Student: How can a small helical binder cover a site that mixes aromatic rings, exposed backbone and acidic side chains, largely on loops and strands? The target is the ferredoxin subunit of nitrite reductase and ring-hydroxylating dioxygenase from Acidobacteriota.

Its sequence is: MIVKLCDAKDLPAAGELKSFRGGKDFEICITPSQEGAGKLLAFDNRCPHQHAPLSAGHMDGCRVVCPYHAWSWDVTTGKSDNAADPDLPRYEVRQYGDEVFIQLPGSAG

The starting minibinder, 78 residues long, is: SREEMYEEFVHYAYMVYQEYLRTRKKGNLRKFLVEGERVVREMKREWPGLDPRRQRRTKQIRKSVEFFMRKMRKALRQ

The two are predicted to dock like this:
């Protein structure tokens, strides 16, 4: 399922975090990659540990740091430093012109 | 444990900042910053004596506390 997530002008600066609603059932955290112009990283805004809003946290290199207890996930792989923690769900996101689209899991119909 | 106490301090920072966003009252920001400076100094003092895993974790926690302190300082300047 492909959904418009936001207008490109609403994206945060590289290394910053912002969340957007992805359709009816998803909240998506977005950060532009610090390594490449135009590349976007998108993941579930709910921290896998306790569902904290990751958009209220911060980036440390390629890791998103949860605002509740400072646990972190690599946003390029979804892996935690703690093997017991669930992976962070990630989504394919692309910019077409002035609009940003995301591919979400769901029924095609 | 001491790591758990620092983890809860991050959560406390988050809650203080969220309350500020809802109420725009600045008094709790100032109170947090006094305590936050003490906690950050303590983490830095301990850091050289920790094993590498604990060093990485403590530094990560410290960065999170410092992130919230920067947001609070910015809010106080507005």

Tutor: It has to bury nonpolar surface while finding partners for the polar groups it covers. Every structure and every shift in binding we discuss is computed, with no measurement to confirm it.

Initially, binder helix 1 sets E7, E8, H11 and Y14 against the target's P67 to H69 loop and A56. From helix 3, R57, Q60, K63, F67 and F68 reach target G57, H58, D60, P67 and H69 to S72. Each variant is made from the best design so far, the reference, and compared with it.

Student: What does E7K do in helix 1?

Tutor: Predicted affinity falls sharply. Lysine still touches target H69, but binder R57 loses its hydrogen bonds to the backbone of target H69 and A70 and its contact with W71. New links, including a salt bridge from binder R56 to target D81, do not compensate. The reversed charge may push R57 out of place.

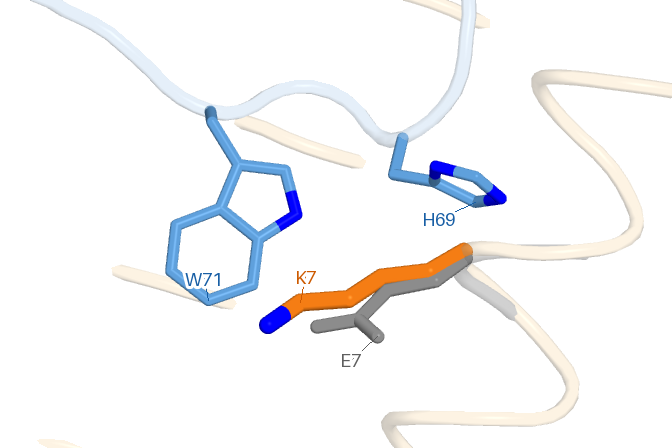
E7K is shown with target H69 and W71, with the old side chain gray, the new one orange and target residues blue. Throughout, dashed lines are the polar contacts of just the one model drawn; the description keeps to bonds found in a majority of the models.

Student: And G27E/Q60L, in helices 2 and 3?

Tutor: This variant is predicted to bind better and becomes the reference. Binder position 60 trades a hydrogen bond to target S72 for packing against target D60 and V65, where leucine plausibly buries more nonpolar surface. Position 27 has no lasting target contact either way, though glutamate could steady the helix. Neither change is tested alone.

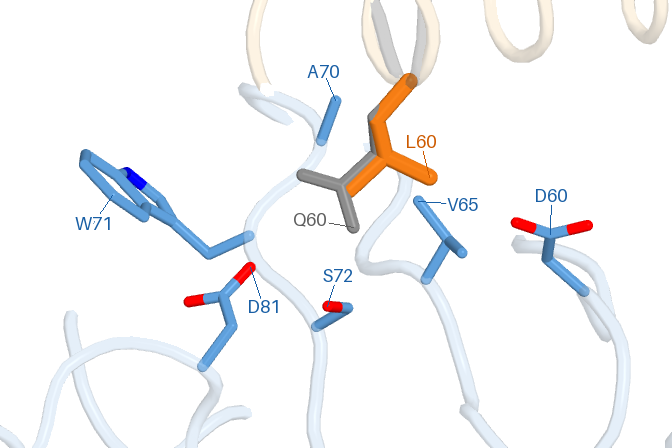
Q60L is shown among target D60, V65, S72 and their neighbours.

Student: What about V10A/H11R, both in helix 1?

Tutor: It is predicted to bind worse. Arginine keeps histidine's backbone hydrogen bond and packing with target Y68 and also reaches H69, while alanine grazes less of that loop than valine does. Binder L60 loses its hold on target D60 and V65, suggesting a shifted fit.

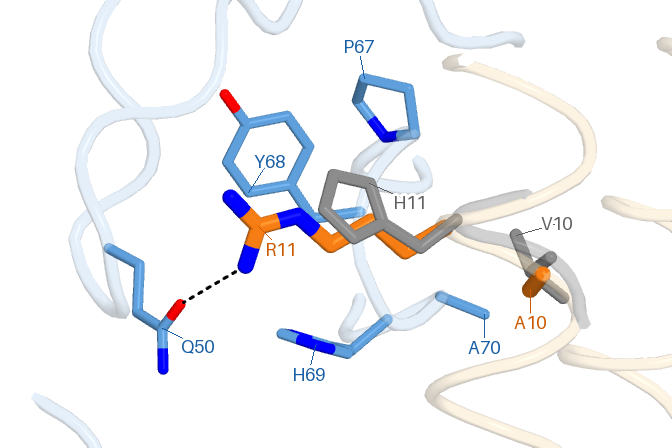
V10A/H11R is shown beside target Q50 and P67 to A70.

Student: How does E8I/L60N fare?

Tutor: It is expected to be a much weaker binder. Isoleucine cannot make glutamate's hydrogen bond from helix 1 to target H69. Asparagine bonds to target S72 and D81 instead of resting against D60 and V65, and binder R57 loses target W71. The new polar contacts apparently fail to repay these losses.

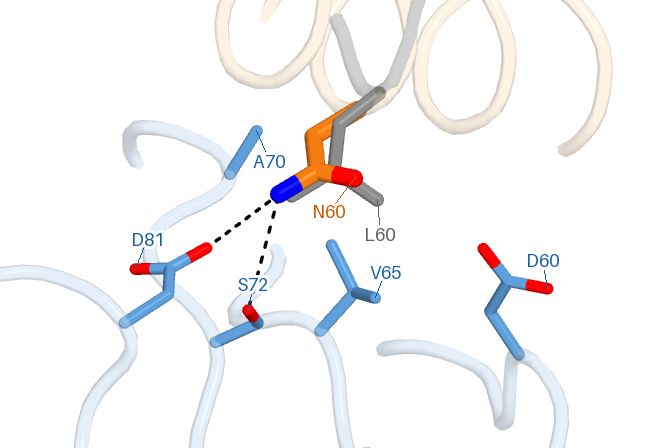
L60N is shown with target D60, V65, A70, S72 and D81.

Student: What happens with E7L/L60I?

Tutor: The pair is predicted to be very damaging. No reliable bound arrangement emerges, so I cannot say what replaces the contacts of binder E7 with target H69, or of binder L60 with target D60 and V65.

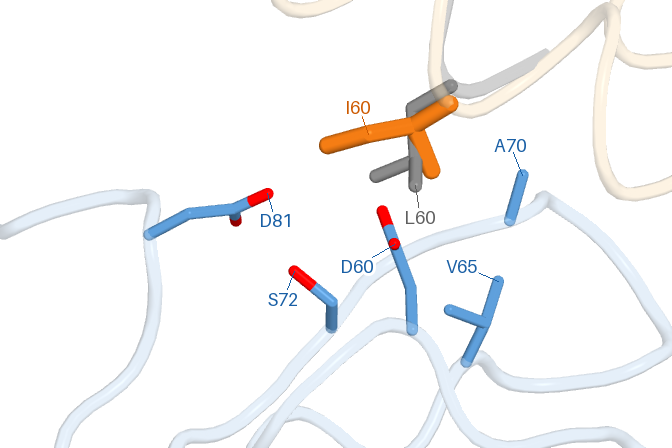
L60I is shown near target D60, V65 and A70.

Student: And R57Y/F67T, both in helix 3?

Tutor: Predicted affinity falls steeply, and the binder's placement becomes uncertain. The changes remove the arginine that bonds to the target backbone and the ring that covers target G57 and H58. Either loss could matter.

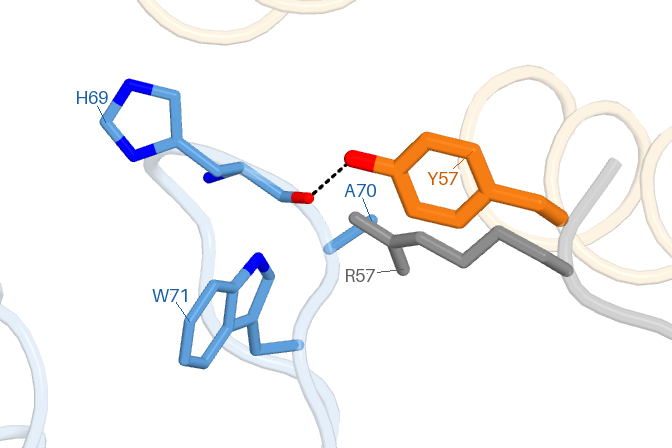
R57Y is shown with target H69, A70 and W71.

Student: What does F67M do alone?

Tutor: It is predicted to destabilize the complex. Methionine still lies against target G57 and H58, but binder L60 loses target V65. A flat, rigid ring may cover the backbone at a glycine better than a flexible chain can.

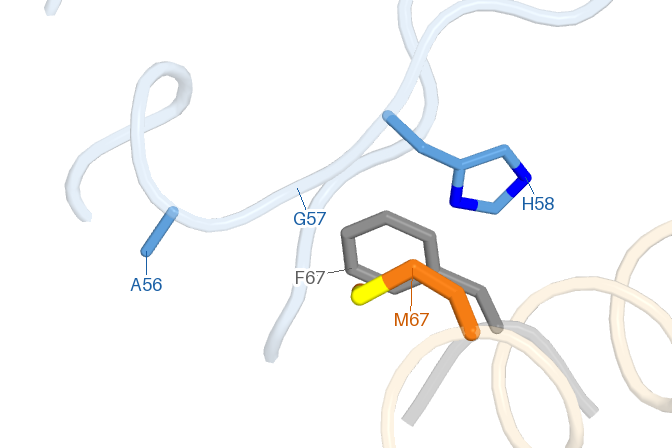
F67M is shown beside target A56, G57 and H58.

Student: How about R57V/F67Q?

Tutor: This variant is predicted to bind far worse, with no trustworthy model of the complex. Valine's side chain cannot donate arginine's hydrogen bonds to target H69 and A70, and glutamine offers target G57 and H58 no ring, but their separate costs are unknown.

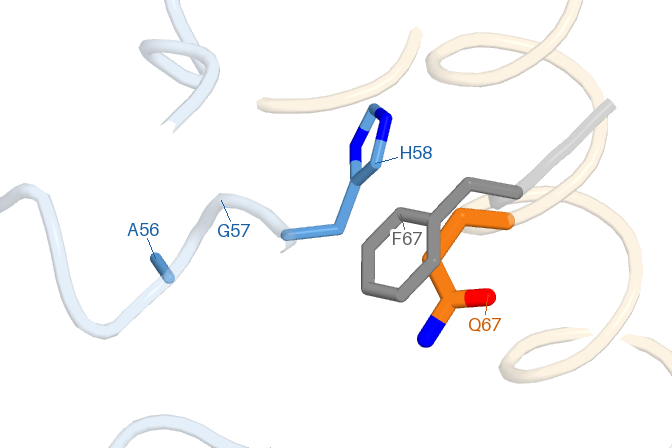
F67Q is shown with target A56, G57 and H58.

Student: What comes of E7Y/F68P?

Tutor: It is predicted to destabilize the complex severely, leaving the new contacts unclear. In the reference, binder E7 meets target H69 and binder F68 meets target P67. Proline removes that ring and, lacking a backbone NH, may also distort helix 3.

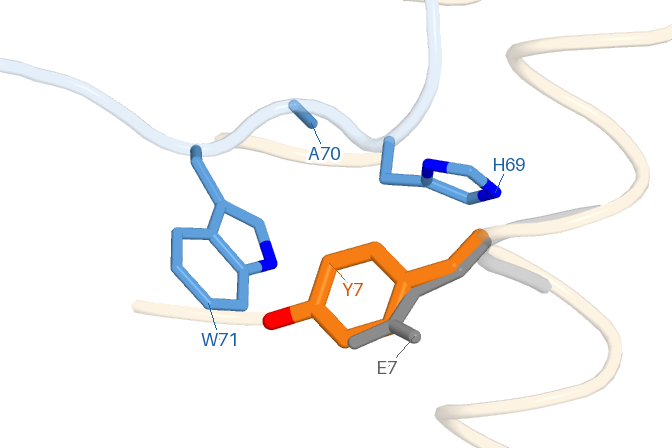
E7Y is shown near target H69, A70 and W71.

Student: And R57D by itself?

Tutor: Predicted affinity falls a long way. Aspartate makes no lasting target contact, so the bonds to target H69 and A70 and the packing with W71 disappear. Binder L60 also loses target V65. Backbone carbonyls need hydrogen bond donors, which probably explains why a short acid cannot stand in for arginine.

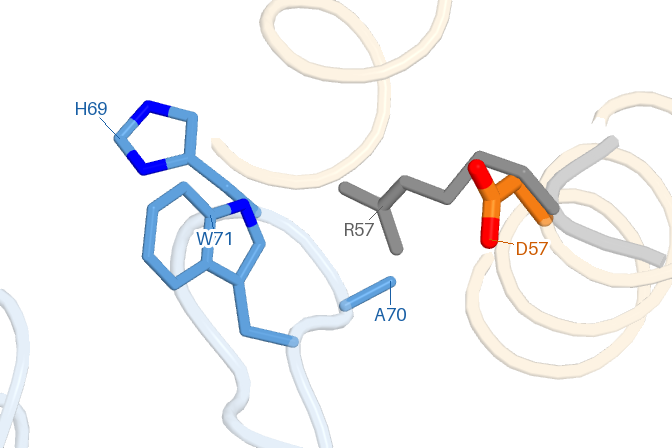
R57D is shown beside target H69, A70 and W71.

Student: What about E3I/H11F in helix 1?

Tutor: Predicted affinity rises, and both changes join the reference. Position 3 stays off the interface, while phenylalanine keeps histidine's backbone hydrogen bond and packing with target Y68. A less polar ring may suit that tyrosine, but the unchanged contacts do not explain the gain or show which change supplies it.

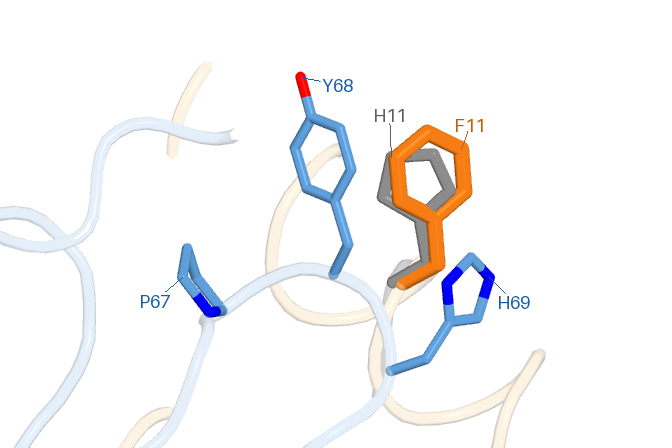
H11F is shown with target P67, Y68 and H69.

Student: How does Y14M/S64T, in helices 1 and 3, compare?

Tutor: It is expected to be a far weaker binder. Methionine still meets target P67 and Y68, though without tyrosine's aromatic face. Threonine exchanges serine's hydrogen bond to target H58 for packing against H58 and A70, and binder V10 gains target H69. These contacts alone do not account for so large a drop.

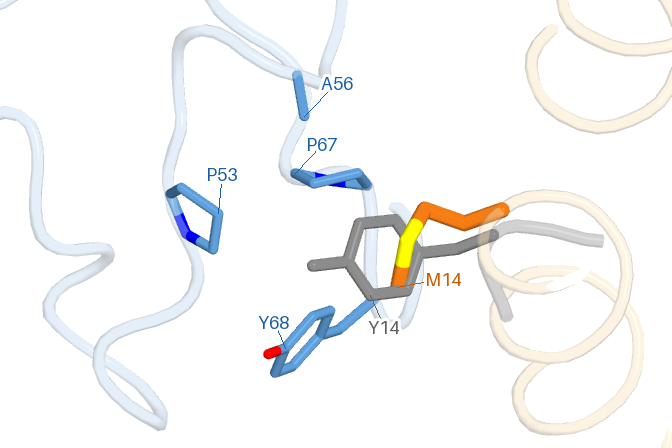
Y14M is shown among target P53, A56, P67 and Y68.

Student: And E7F/F11T?

Tutor: These changes are predicted to be highly damaging, and the binder cannot be placed with confidence. Removing the charge beside target H69 and the ring beside target Y68 may loosen helix 1 from that loop.

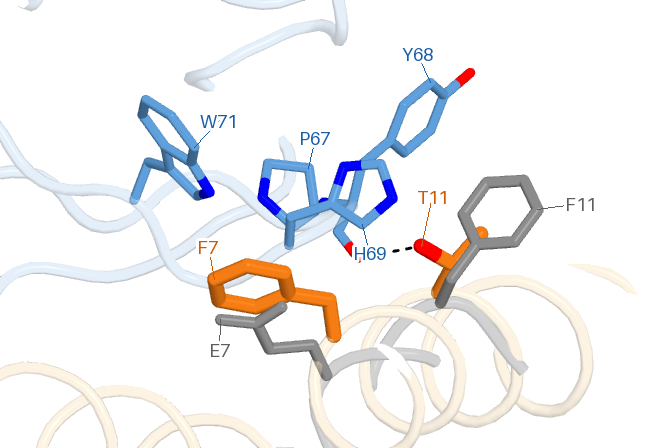
E7F/F11T is shown with target P67, Y68, H69 and W71.

Student: What does Q18M/S64M do?

Tutor: It is predicted to bind much worse. Binder position 18, in helix 1, loses a glancing contact with target A56. Binder M64 gives up the hydrogen bond to target H58 and spreads across G57, H58 and V65 to P67, while binder L60 loses target V65. The longer side chain touches more but may crowd the interface.

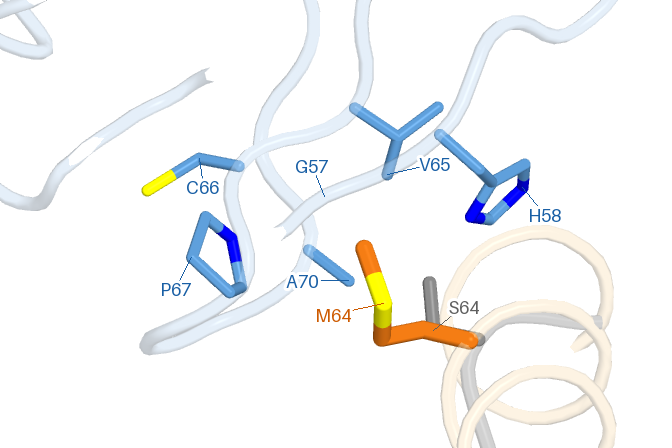
S64M is shown among target G57, H58, V65 to P67 and A70.

Student: What about Y14M/R57M?

Tutor: Predicted affinity falls greatly, with no dependable bound structure to inspect. The binder gives up both the ring against target P67 and Y68 and the donors to the backbone of target H69 and A70, and methionine presumably replaces neither.

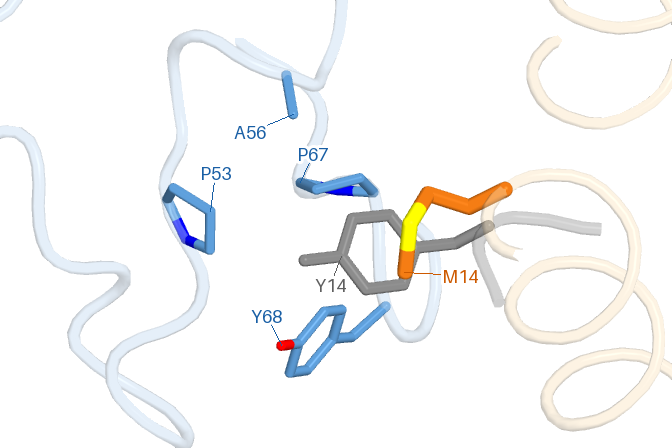
Y14M is shown beside target P53, A56, P67 and Y68.

Student: How does F67E fare?

Tutor: It is expected to be a weaker binder. Glutamate keeps contact with target H58 but loses G57, and binder L60 loses target D60. Binder K71 gains a hydrogen bond to the backbone of target G57, which seems too little to replace the ring.

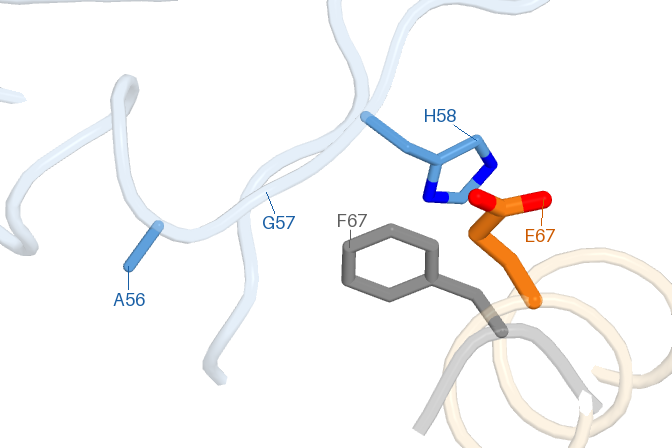
F67E is shown near target A56, G57 and H58.

Student: And S64T alone?

Tutor: It is predicted to stabilize the complex and is carried forward. Threonine keeps serine's hydrogen bond to target H58 and adds packing against H58 and A70, while binder V10 gains target H69. Its extra methyl group probably fills a small gap. This points to Y14M, alone or in combination, as the liability in Y14M/S64T.

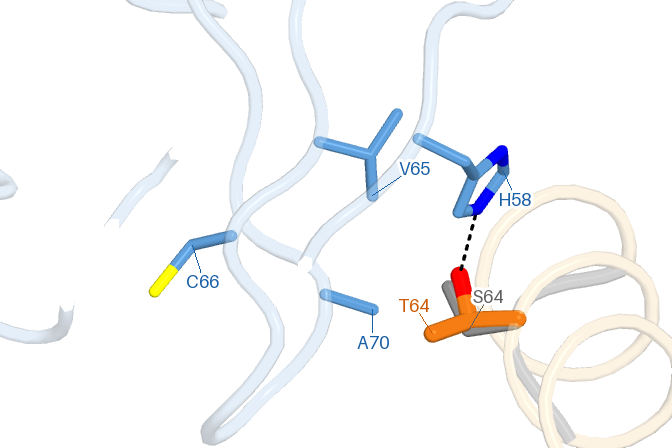
S64T is shown with target H58, V65, C66 and A70.

Student: Which design is best overall?

Tutor: The one carrying E3I/H11F/G27E/Q60L/S64T, which is predicted to bind far better than the start and has a confidently modelled interface.

Its sequence is: SRIEMYEEFVFYAYMVYQEYLRTRKKENLRKFLVEGERVVREMKREWPGLDPRRQRRTKLIRKTVEFFMRKMRKALRQ

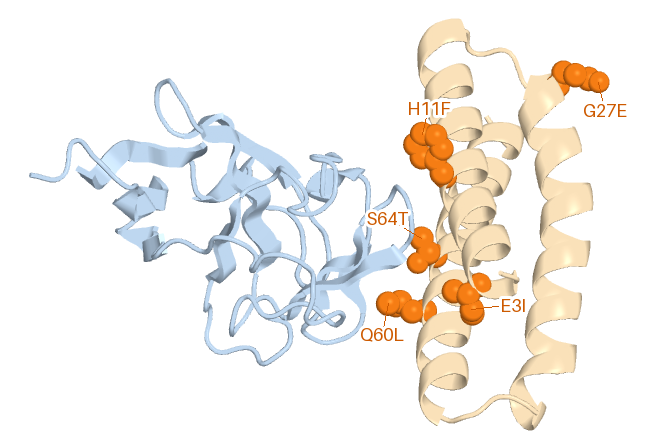
The final complex shows the target in pale blue and the binder in pale orange, with side chains that differ from the start as orange spheres.

Student: So what does this target want from a binder?

Tutor: On binder helix 3, the predictions favor R57 donating hydrogen bonds to the backbone of target H69 and A70, a small hydroxyl-bearing T64 at target H58, and an aromatic F67 over target G57 and H58. Binder L60 against target D60 and V65 also looks favorable, though the evidence comes from paired changes. Binder K63 keeps a salt bridge to target D60 but is never varied, and binder F68 covers target P67.

On helix 1, they favor keeping E7 and E8 beside target H69, V10 against the same loop, and rings at 11 and 14 against target Y68, again mostly on paired evidence. They argue against reversing the charge at binder positions 7 or 57 and removing the ring at 67, and less directly against methionine at 14 or 64 and proline at 68.